# Reshaping a minibinder against an acylphosphatase

Our target is an acylphosphatase from Geodermatophilaceae.

Target sequence: MSTRRAVALVSGHVQGVGYRWFVQQQAAAGGLAGSARNLPDGRVEVVLEGPADAVAAVLADLGGAGAPGGVRDVQVRDEPARGSTGFTTE

Starting binder sequence: SINEDDLYIDDEEFGRFMAIADRIIRENVGKSEETVFKLIIKEAHKNGIYLSKINKEWLRRHIKRELKRLRQ

Computed backbone of the complex, before any changes:
Amino acid sequence: MSTRRAVALVSGHVQGVGYRWFVQQQAAAGGLAGSARNLPDGRVEVVLEGPADAVAAVLADLGGAGAPGGVRDVQVRDEPARGSTGFTTE
Amino acid sequence: SINEDDLYIDDEEFGRFMAIADRIIRENVGKSEETVFKLIIKEAHKNGIYLSKINKEWLRRHIKRELKRLRQ
């Protein structure tokens, strides 16, 4: 089984608009662990961990038409898997 | 994240709003999008939820997508 952990930094009008709720719903639908966190600079940090195909699908949706607010940019980096469970907003 | 959550109370309120909205959509699948939109607004007001921070065009598209999904 190929497990992927990705960290996405999402820029735009993404705080105070329901964006973290949206990410949580996408992660739950994909069976992913991780988090969505408002950063002091106005970005949202999204961590996704789980099956690589599900991670890729949710990453593709982070700036998609269903997302509330206005996503300007999504920067993604990979990290070693950590065995995370559950999804939290912080 | 505790301090950031205190500054953005609207995200918790958004979650409460979406719970209301998605329930009303499910209960009114046979109604028009405009009727469902108005029902959602009415119920949100009864629960003290301010919609000024919710993009109404996004909400209308969400209703359209959910009604389409539920009618399949």

However plausible they look, all the structures and binding outcomes here are computed, not measured.

## The binder's N-terminal loop and helices 1 and 3

We begin with the binder mutant Tyr8Trp + Asp11Gly + Asp22Lys + Arg65Met. In the starting design, our baseline, loop residue Tyr8 hydrogen-bonds to target Gln15, and Asp11 in helix 1 forms a salt bridge with target Arg20. Asp22 only grazes target Trp21, as Arg65 does target Ala65 and Gly66. This mutant is predicted to underperform the baseline badly, and it has no reliable bound pose. Losing the salt bridge and putting flexible glycine in a helix could both hurt, but we cannot separate the substitutions.

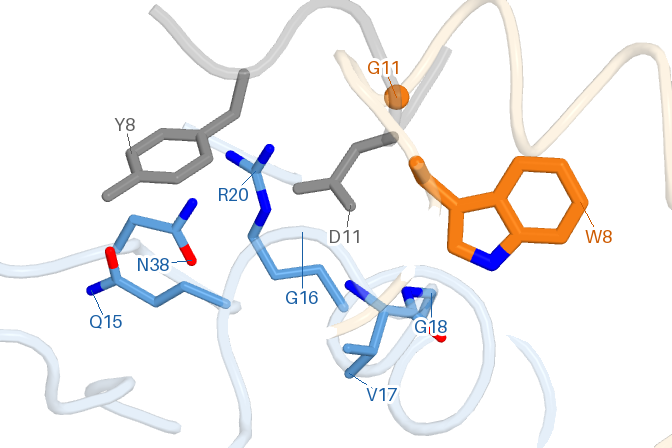
Tyr8Trp and Asp11Gly overlaid on the earlier pose, with old side chains in gray, new ones in orange, and target residues, including Gln15 and Arg20, in blue. These views use one predicted model apiece and draw its polar contacts as dashes; the text follows the consensus of the predictions, so the two can differ.

Now take Glu4Arg + Phe14Asn + Lys53His + Trp58Met. Binder Phe14 lies against target Val17, Gly18 and Trp21, while Trp58, in helix 3, rests on target Pro68 and hydrogen-bonds to the Gly66 backbone. Glu4 and Lys53 make no lasting contact. With these substitutions, modelled binding would probably be severely compromised. No convincing complex emerges, perhaps because both aromatic side chains are gone.

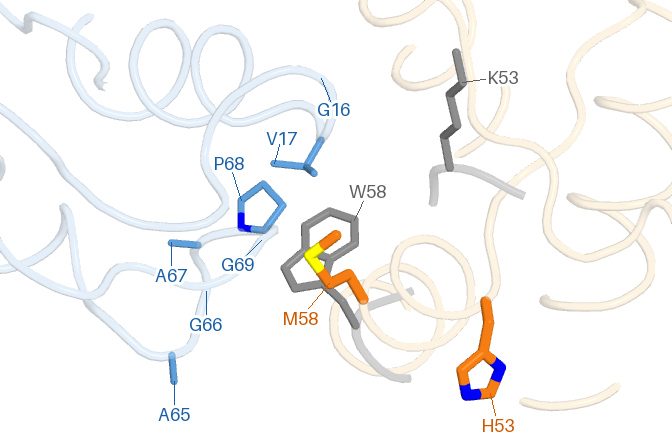
Trp58Met and Lys53His overlaid on the earlier pose, with target Val17, Gly66 and Pro68.

Ile9Met changes a binder loop residue that has no stable partner on the target. Of the two, baseline and mutant, the better predicted binder is the baseline. The mutant's placement is uncertain, and the contacts don't explain the loss.

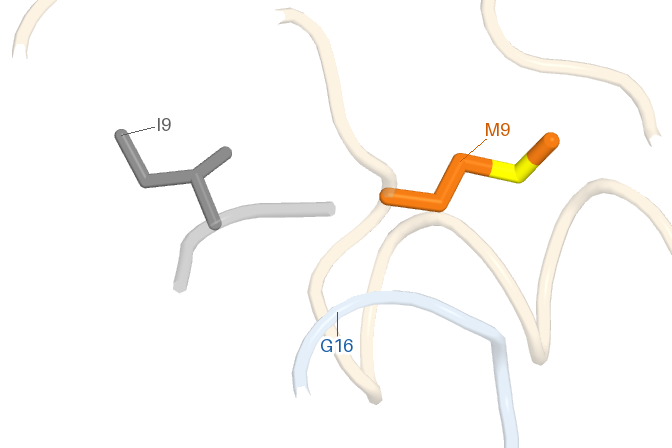
Ile9Met overlaid on the earlier pose, near target Gly16.

Phe14Tyr adds a hydroxyl to the binder ring that meets target Val17, Gly18 and Trp21. The predicted effect is reduced target engagement, with no well-defined pose. This largely nonpolar patch may offer the hydroxyl neither room nor a hydrogen-bond partner.

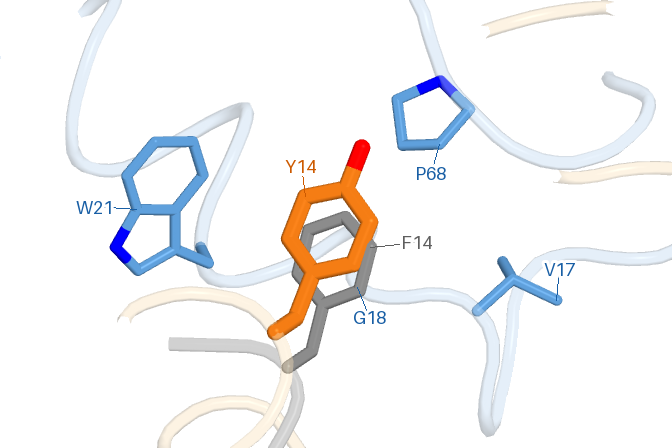
Phe14Tyr with target Val17, Gly18, Trp21 and Pro68.

What about Trp58Leu, at the binder position touching target Gly66 and Pro68? For this mutant, the interface is predicted to bind far worse, and the binder cannot be placed reliably. Leucine is hydrophobic too, so that property alone seems insufficient. Proline often stacks well against a flat aromatic face, which leucine lacks.

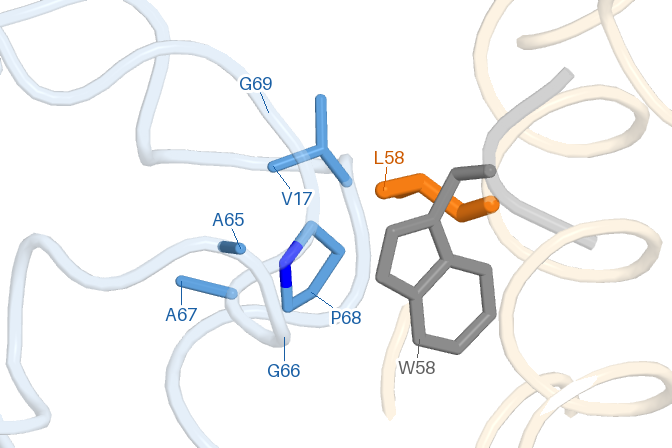
Trp58Leu overlaid on the earlier pose, beside target Ala65 through Gly69.

Trp58Tyr offers the same target residues, Gly66 and Pro68, another side chain. Here we have a binder expected to match the baseline, so we keep tryptophan. Tyrosine preserves the hydrogen bond to target Gly66 and covers Ala67 as well as Pro68. Binder Phe14 also reaches target Pro68, and binder Arg61 bonds to the target's Ala65 backbone. A different ring apparently serves, though the extra contacts bring no clear gain.

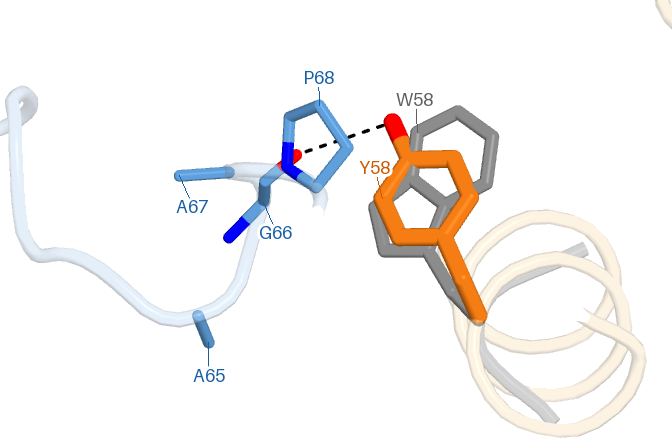
Trp58Tyr with target Ala65, Gly66, Ala67 and Pro68.

## Around the edge of the interface

Ser1His alters the binder's first residue, which has no regular contact with the target. If we make this substitution, predicted binding is essentially untouched. Histidine finds no partner either, which probably explains the tie.

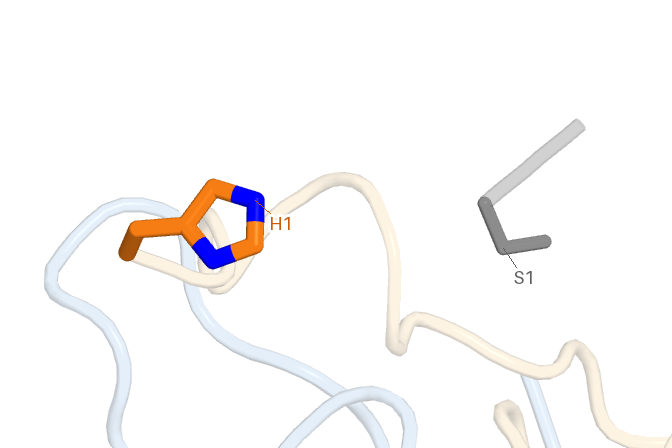
Ser1His, with the old binder overlaid on the new pose and no target residue close enough to draw.

Asp5Glu lengthens an acidic side chain in the binder's loop, again without a steady target contact. Between baseline and mutant, the prediction favors neither. Glutamate keeps the charge and stays unengaged, so the target presumably sees little difference.

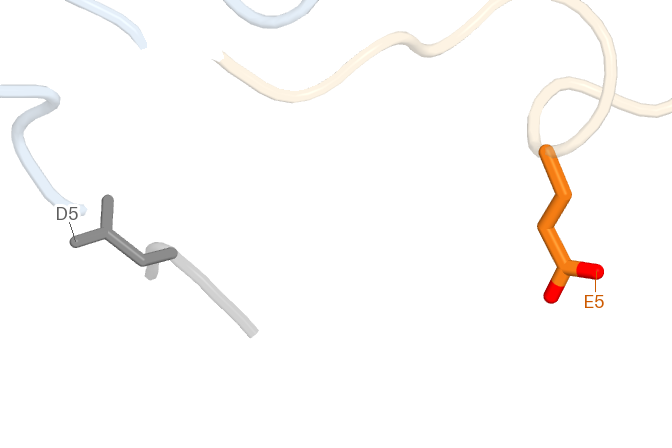
Asp5Glu, with the old binder overlaid on the new pose and no target residue within drawing range.

Lys53Gln removes a positive charge from binder helix 3, at another position with no persistent contact. The computed effect on target engagement is a large improvement, and this becomes our baseline. Gln53 itself still has no hold on the target. Elsewhere, however, binder Tyr8 gains a hydrogen bond to target Asn38, and binder Ile54 settles against target His13 and Gly69. The benefit may come indirectly, through how the binder sits, but the contacts don't tell us why.

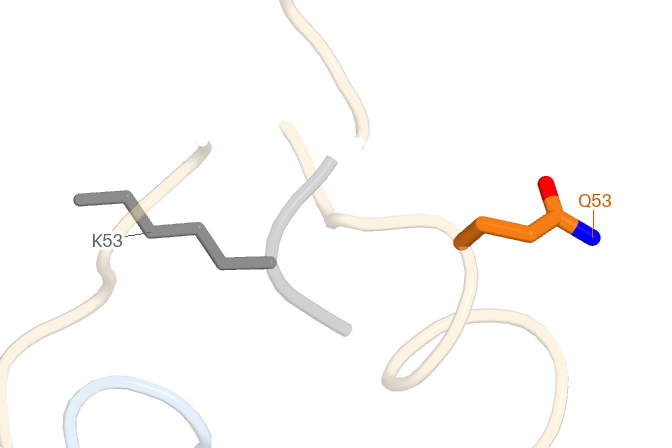
Lys53Gln, with the old binder overlaid on the new pose and no target residue near enough to show.

## Facing the target's Val17 and Pro68 loops

Next comes Tyr8Gln + Ile9Tyr + Gly15Tyr + Arg61Tyr. In this baseline, binder Tyr8 touches target Gln15, Gly16 and Asn38. Ile9 now makes a backbone-to-backbone hydrogen bond with target Gly16 and leans on Val17. Binder Gly15 just brushes target Trp21, and Arg61 skims target Ala65 and Ala67. This mutant's interface is predicted to bind much worse, with no dependable pose. The bulky new tyrosines might crowd the interface, though no single substitution can take the blame.

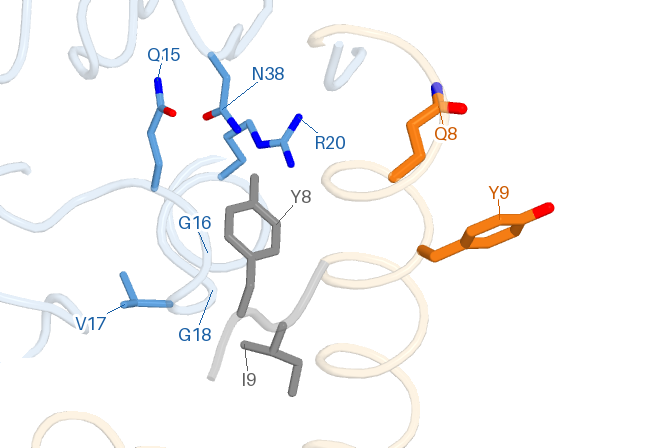
Tyr8Gln and Ile9Tyr overlaid on the earlier pose, with target Gln15, Gly16, Val17 and Asn38.

Consider Phe37Tyr + Gln53Lys + Asn55Val + Trp58Phe. Binder Phe37, in helix 2, and Gln53 lack steady contacts. Asn55 touches target Val17 and hydrogen-bonds to its backbone, and Trp58 still meets target Gly66 and Pro68. The binder carrying this set is predicted to outperform the baseline, and we carry all four forward, including the return to Lys53.

Val55 keeps the packing against target Val17, and Phe58 covers target Ala67 and Pro68, although both positions give up their hydrogen bonds. Binder Ile54 now reaches target Val17, and Arg61 bonds to the target backbone at Ala65 and Ala67. Better nonpolar fit and the arginine's bonds may outweigh the losses, but the credit belongs to the whole set.

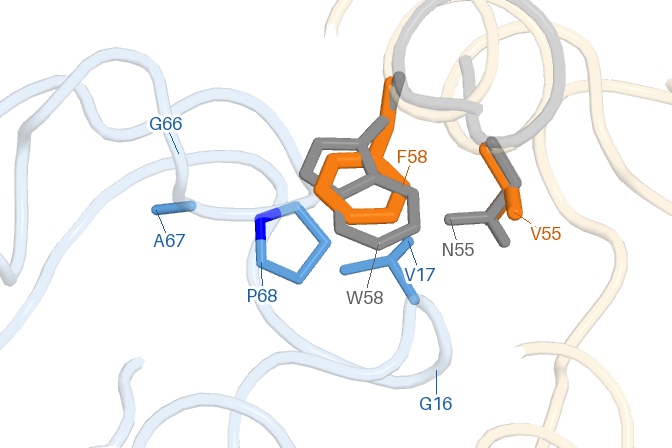
Trp58Phe and Asn55Val with target Val17, Gly66, Ala67 and Pro68.

From there we try Tyr8Glu + Thr35Glu + Phe58Tyr + Arg65Lys. Binder Tyr8 contacts target Gly16 and Asn38, Thr35 has no stable partner, Phe58 covers target Ala67 and Pro68, and Arg65 grazes target Gly66. With these changes, computed binding would probably stay about the same, so the baseline stands. Glu8 keeps Gly16 but loses the Asn38 bond, Tyr58 packs as phenylalanine does, and Lys65 has no lasting contact. The substitutions could each be neutral, or they could cancel.

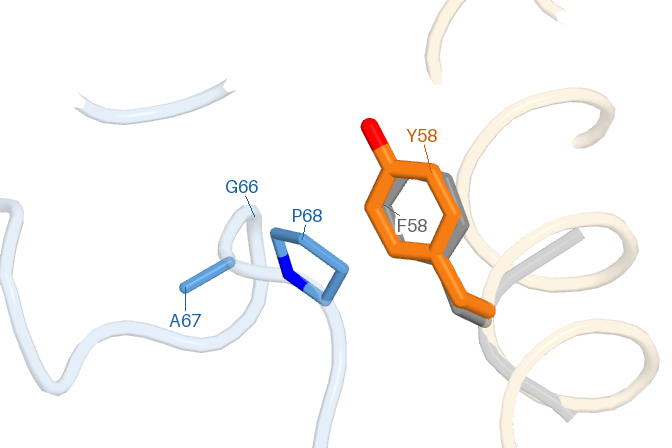
Phe58Tyr with target Gly66, Ala67 and Pro68.

Another combination is Tyr8Glu + Glu34Asp + Tyr37Phe + Val55Leu. Again Tyr8 starts against target Gly16 and Asn38. Binder Glu34 and Tyr37 are unengaged, and Val55 touches target Val17. Which is the better predicted binder, baseline or mutant? Neither, and we keep the baseline. Glu8 rests on target Gly16 and Leu55 on Val17, while binder Ile54 loses its own Val17 contact. Leucine seems tolerable at position 55, at least in this company.

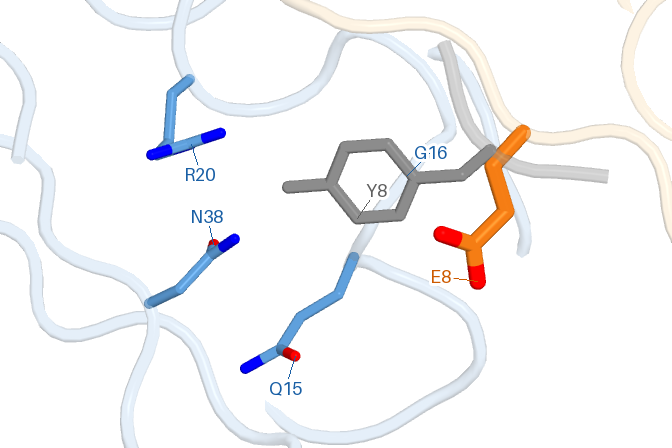
Tyr8Glu with target Gln15, Gly16, Arg20 and Asn38.

Now for Tyr8Asp + Ile9Leu + Asp11Asn + Phe58Ile. Binder Tyr8 meets target Gly16 and Asn38, Ile9 holds target Gly16 and Val17, and Phe58 covers target Ala67 and Pro68. Asp11 has its salt bridge to target Arg20, plus hydrogen bonds to target Thr89 and the Trp21 backbone. The predicted effect is sharply reduced engagement, and no trustworthy pose remains. Neutralizing Asp11 and removing the ring at 58 are both suspects, the latter echoing Trp58Leu, but neither is isolated here.

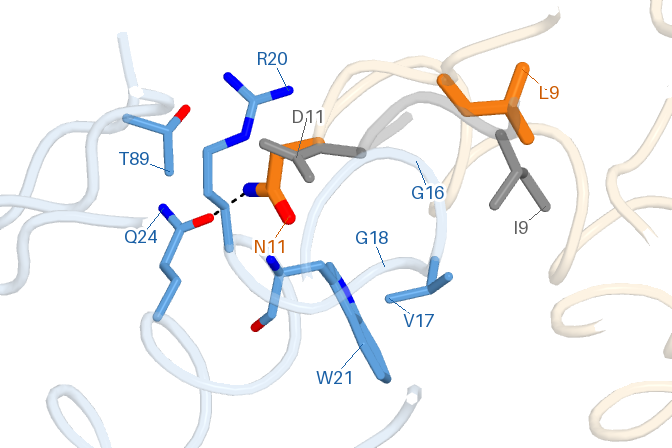
Asp11Asn and Ile9Leu with target Gly16, Val17, Arg20, Trp21 and Thr89.

## Side chains near target His13, Gly16 and Gly69

Ile54Thr puts a smaller, polar residue where binder helix 3 meets target His13, Val17 and Gly69. For this mutant, the modelled interface binds worse. Yet threonine keeps those neighbors and adds a hydrogen bond to His13, while binder Asp11 gains packing against target Thr89. The likely lesson is that a new hydrogen bond need not repay the loss of nonpolar surface and the cost of taking a hydroxyl out of water.

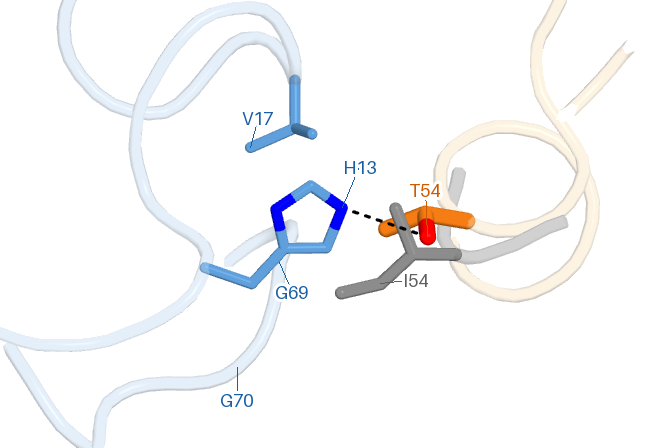
Ile54Thr with target His13, Val17, Gly69 and Gly70.

Tyr8Glu, on its own, replaces the binder ring that lies on target Gly16 and bonds to Asn38. This binder is predicted to outperform the baseline, and it takes over that role. Glu8 keeps the Gly16 contact without the Asn38 bond, and binder Ile54 lets go of target Val17, so the contacts don't explain the gain. Attraction to nearby target Arg20 is possible, although Glu8 shows no salt bridge. In the earlier ties containing Tyr8Glu, the accompanying substitutions may have offset its benefit.

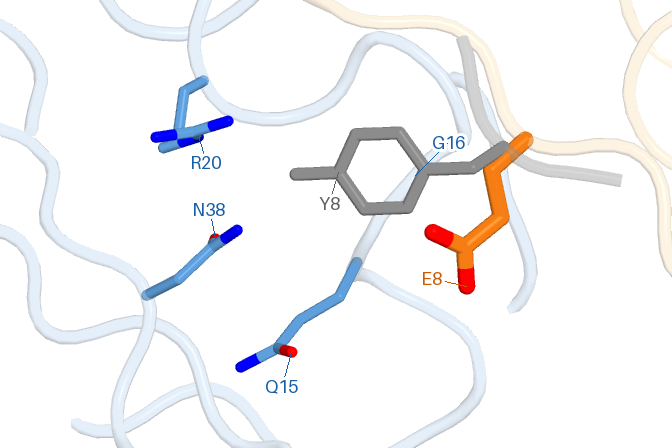
Tyr8Glu beside target Gln15, Gly16, Arg20 and Asn38.

We revisit Ile9Met, now that binder Ile9 pairs with the backbone of target Gly16 and presses against Val17. If we make this substitution, binding is expected to suffer. Methionine retains the backbone hydrogen bond but loses Val17, even as binder Ile54 regains it. Methionine has now fared worse in both backgrounds, suggesting that branched isoleucine better shapes this loop or presents it to the target.

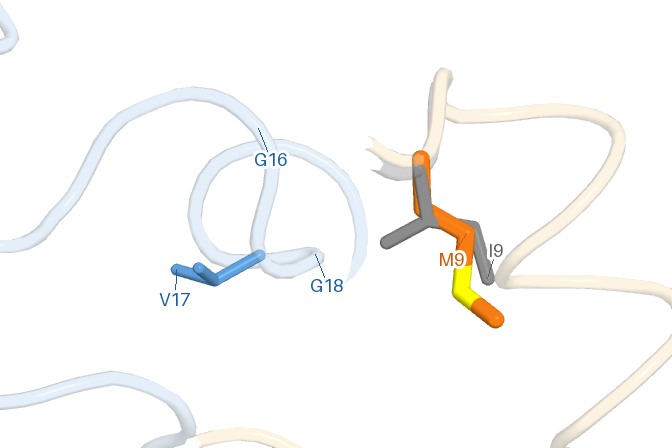
Ile9Met with target Gly16, Val17 and Gly18.

Phe58Asn places a small amide where the binder's ring covers target Ala67 and Pro68. Of the two designs, the better predicted binder is the baseline, by a wide margin. Asn58 still touches target Pro68 and bonds to the Gly69 backbone, but it loses Ala67, and binder Arg61 loses its bonds to target Ala65 and Ala67. The ring probably both covers this loop and helps keep the arginine in position.

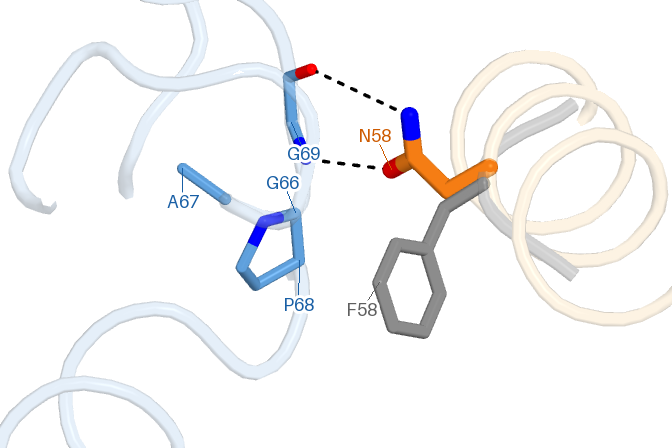
Phe58Asn with target Gly66, Ala67, Pro68 and Gly69.

Ile54Tyr brings an aromatic ring to the binder position touching target His13 and Gly69. The computed effect on engagement is a large reduction. Tyr54 keeps His13 but loses Gly69. Taken with the threonine result, this suggests a site suited to a medium-sized nonpolar side chain.

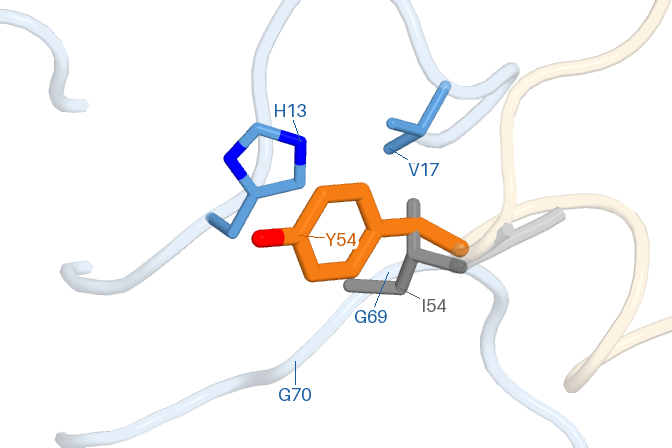
Ile54Tyr with target His13, Val17, Gly69 and Gly70.

## The whole interface

Our best design overall carries Tyr8Glu + Phe37Tyr + Asn55Val + Trp58Phe. It is predicted to bind far better than the starting design, and its interface is modelled with confidence.

Final binder sequence: SINEDDLEIDDEEFGRFMAIADRIIRENVGKSEETVYKLIIKEAHKNGIYLSKIVKEFLRRHIKRELKRLRQ

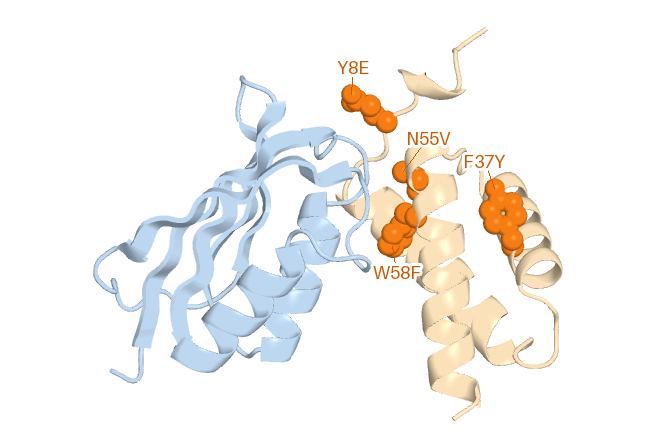
The whole final complex, with the target in pale blue, the binder in pale orange, and side chains that differ from the start as orange spheres.

So what does this target want? Over its Ala67 and Pro68, the predictions favor an aromatic ring at binder position 58, with phenylalanine, tyrosine and tryptophan all accommodated. Beside it, binder Arg61 bonds to the target loop's backbone and Arg65 rests on target Gly66. Against target His13 and Gly69, they favor isoleucine at position 54.

Around target Val17 and Trp21, the favored design offers a nonpolar surface made of Ile9, Phe14, Met18 and Val55, with Ile9 also pairing with the backbone of target Gly16. Glutamate is preferred to tyrosine at binder position 8, and Asp11 supplies the salt bridge to target Arg20. The case for binder positions 11, 55, 61 and 65 rests on contacts and combined substitutions, and Met18 is never varied.

The predictions argue against leucine or asparagine at 58, threonine or tyrosine at 54, methionine at 9 and tyrosine at 14. Above all, they favor keeping well-fitted nonpolar contacts over trading them for an extra hydrogen bond.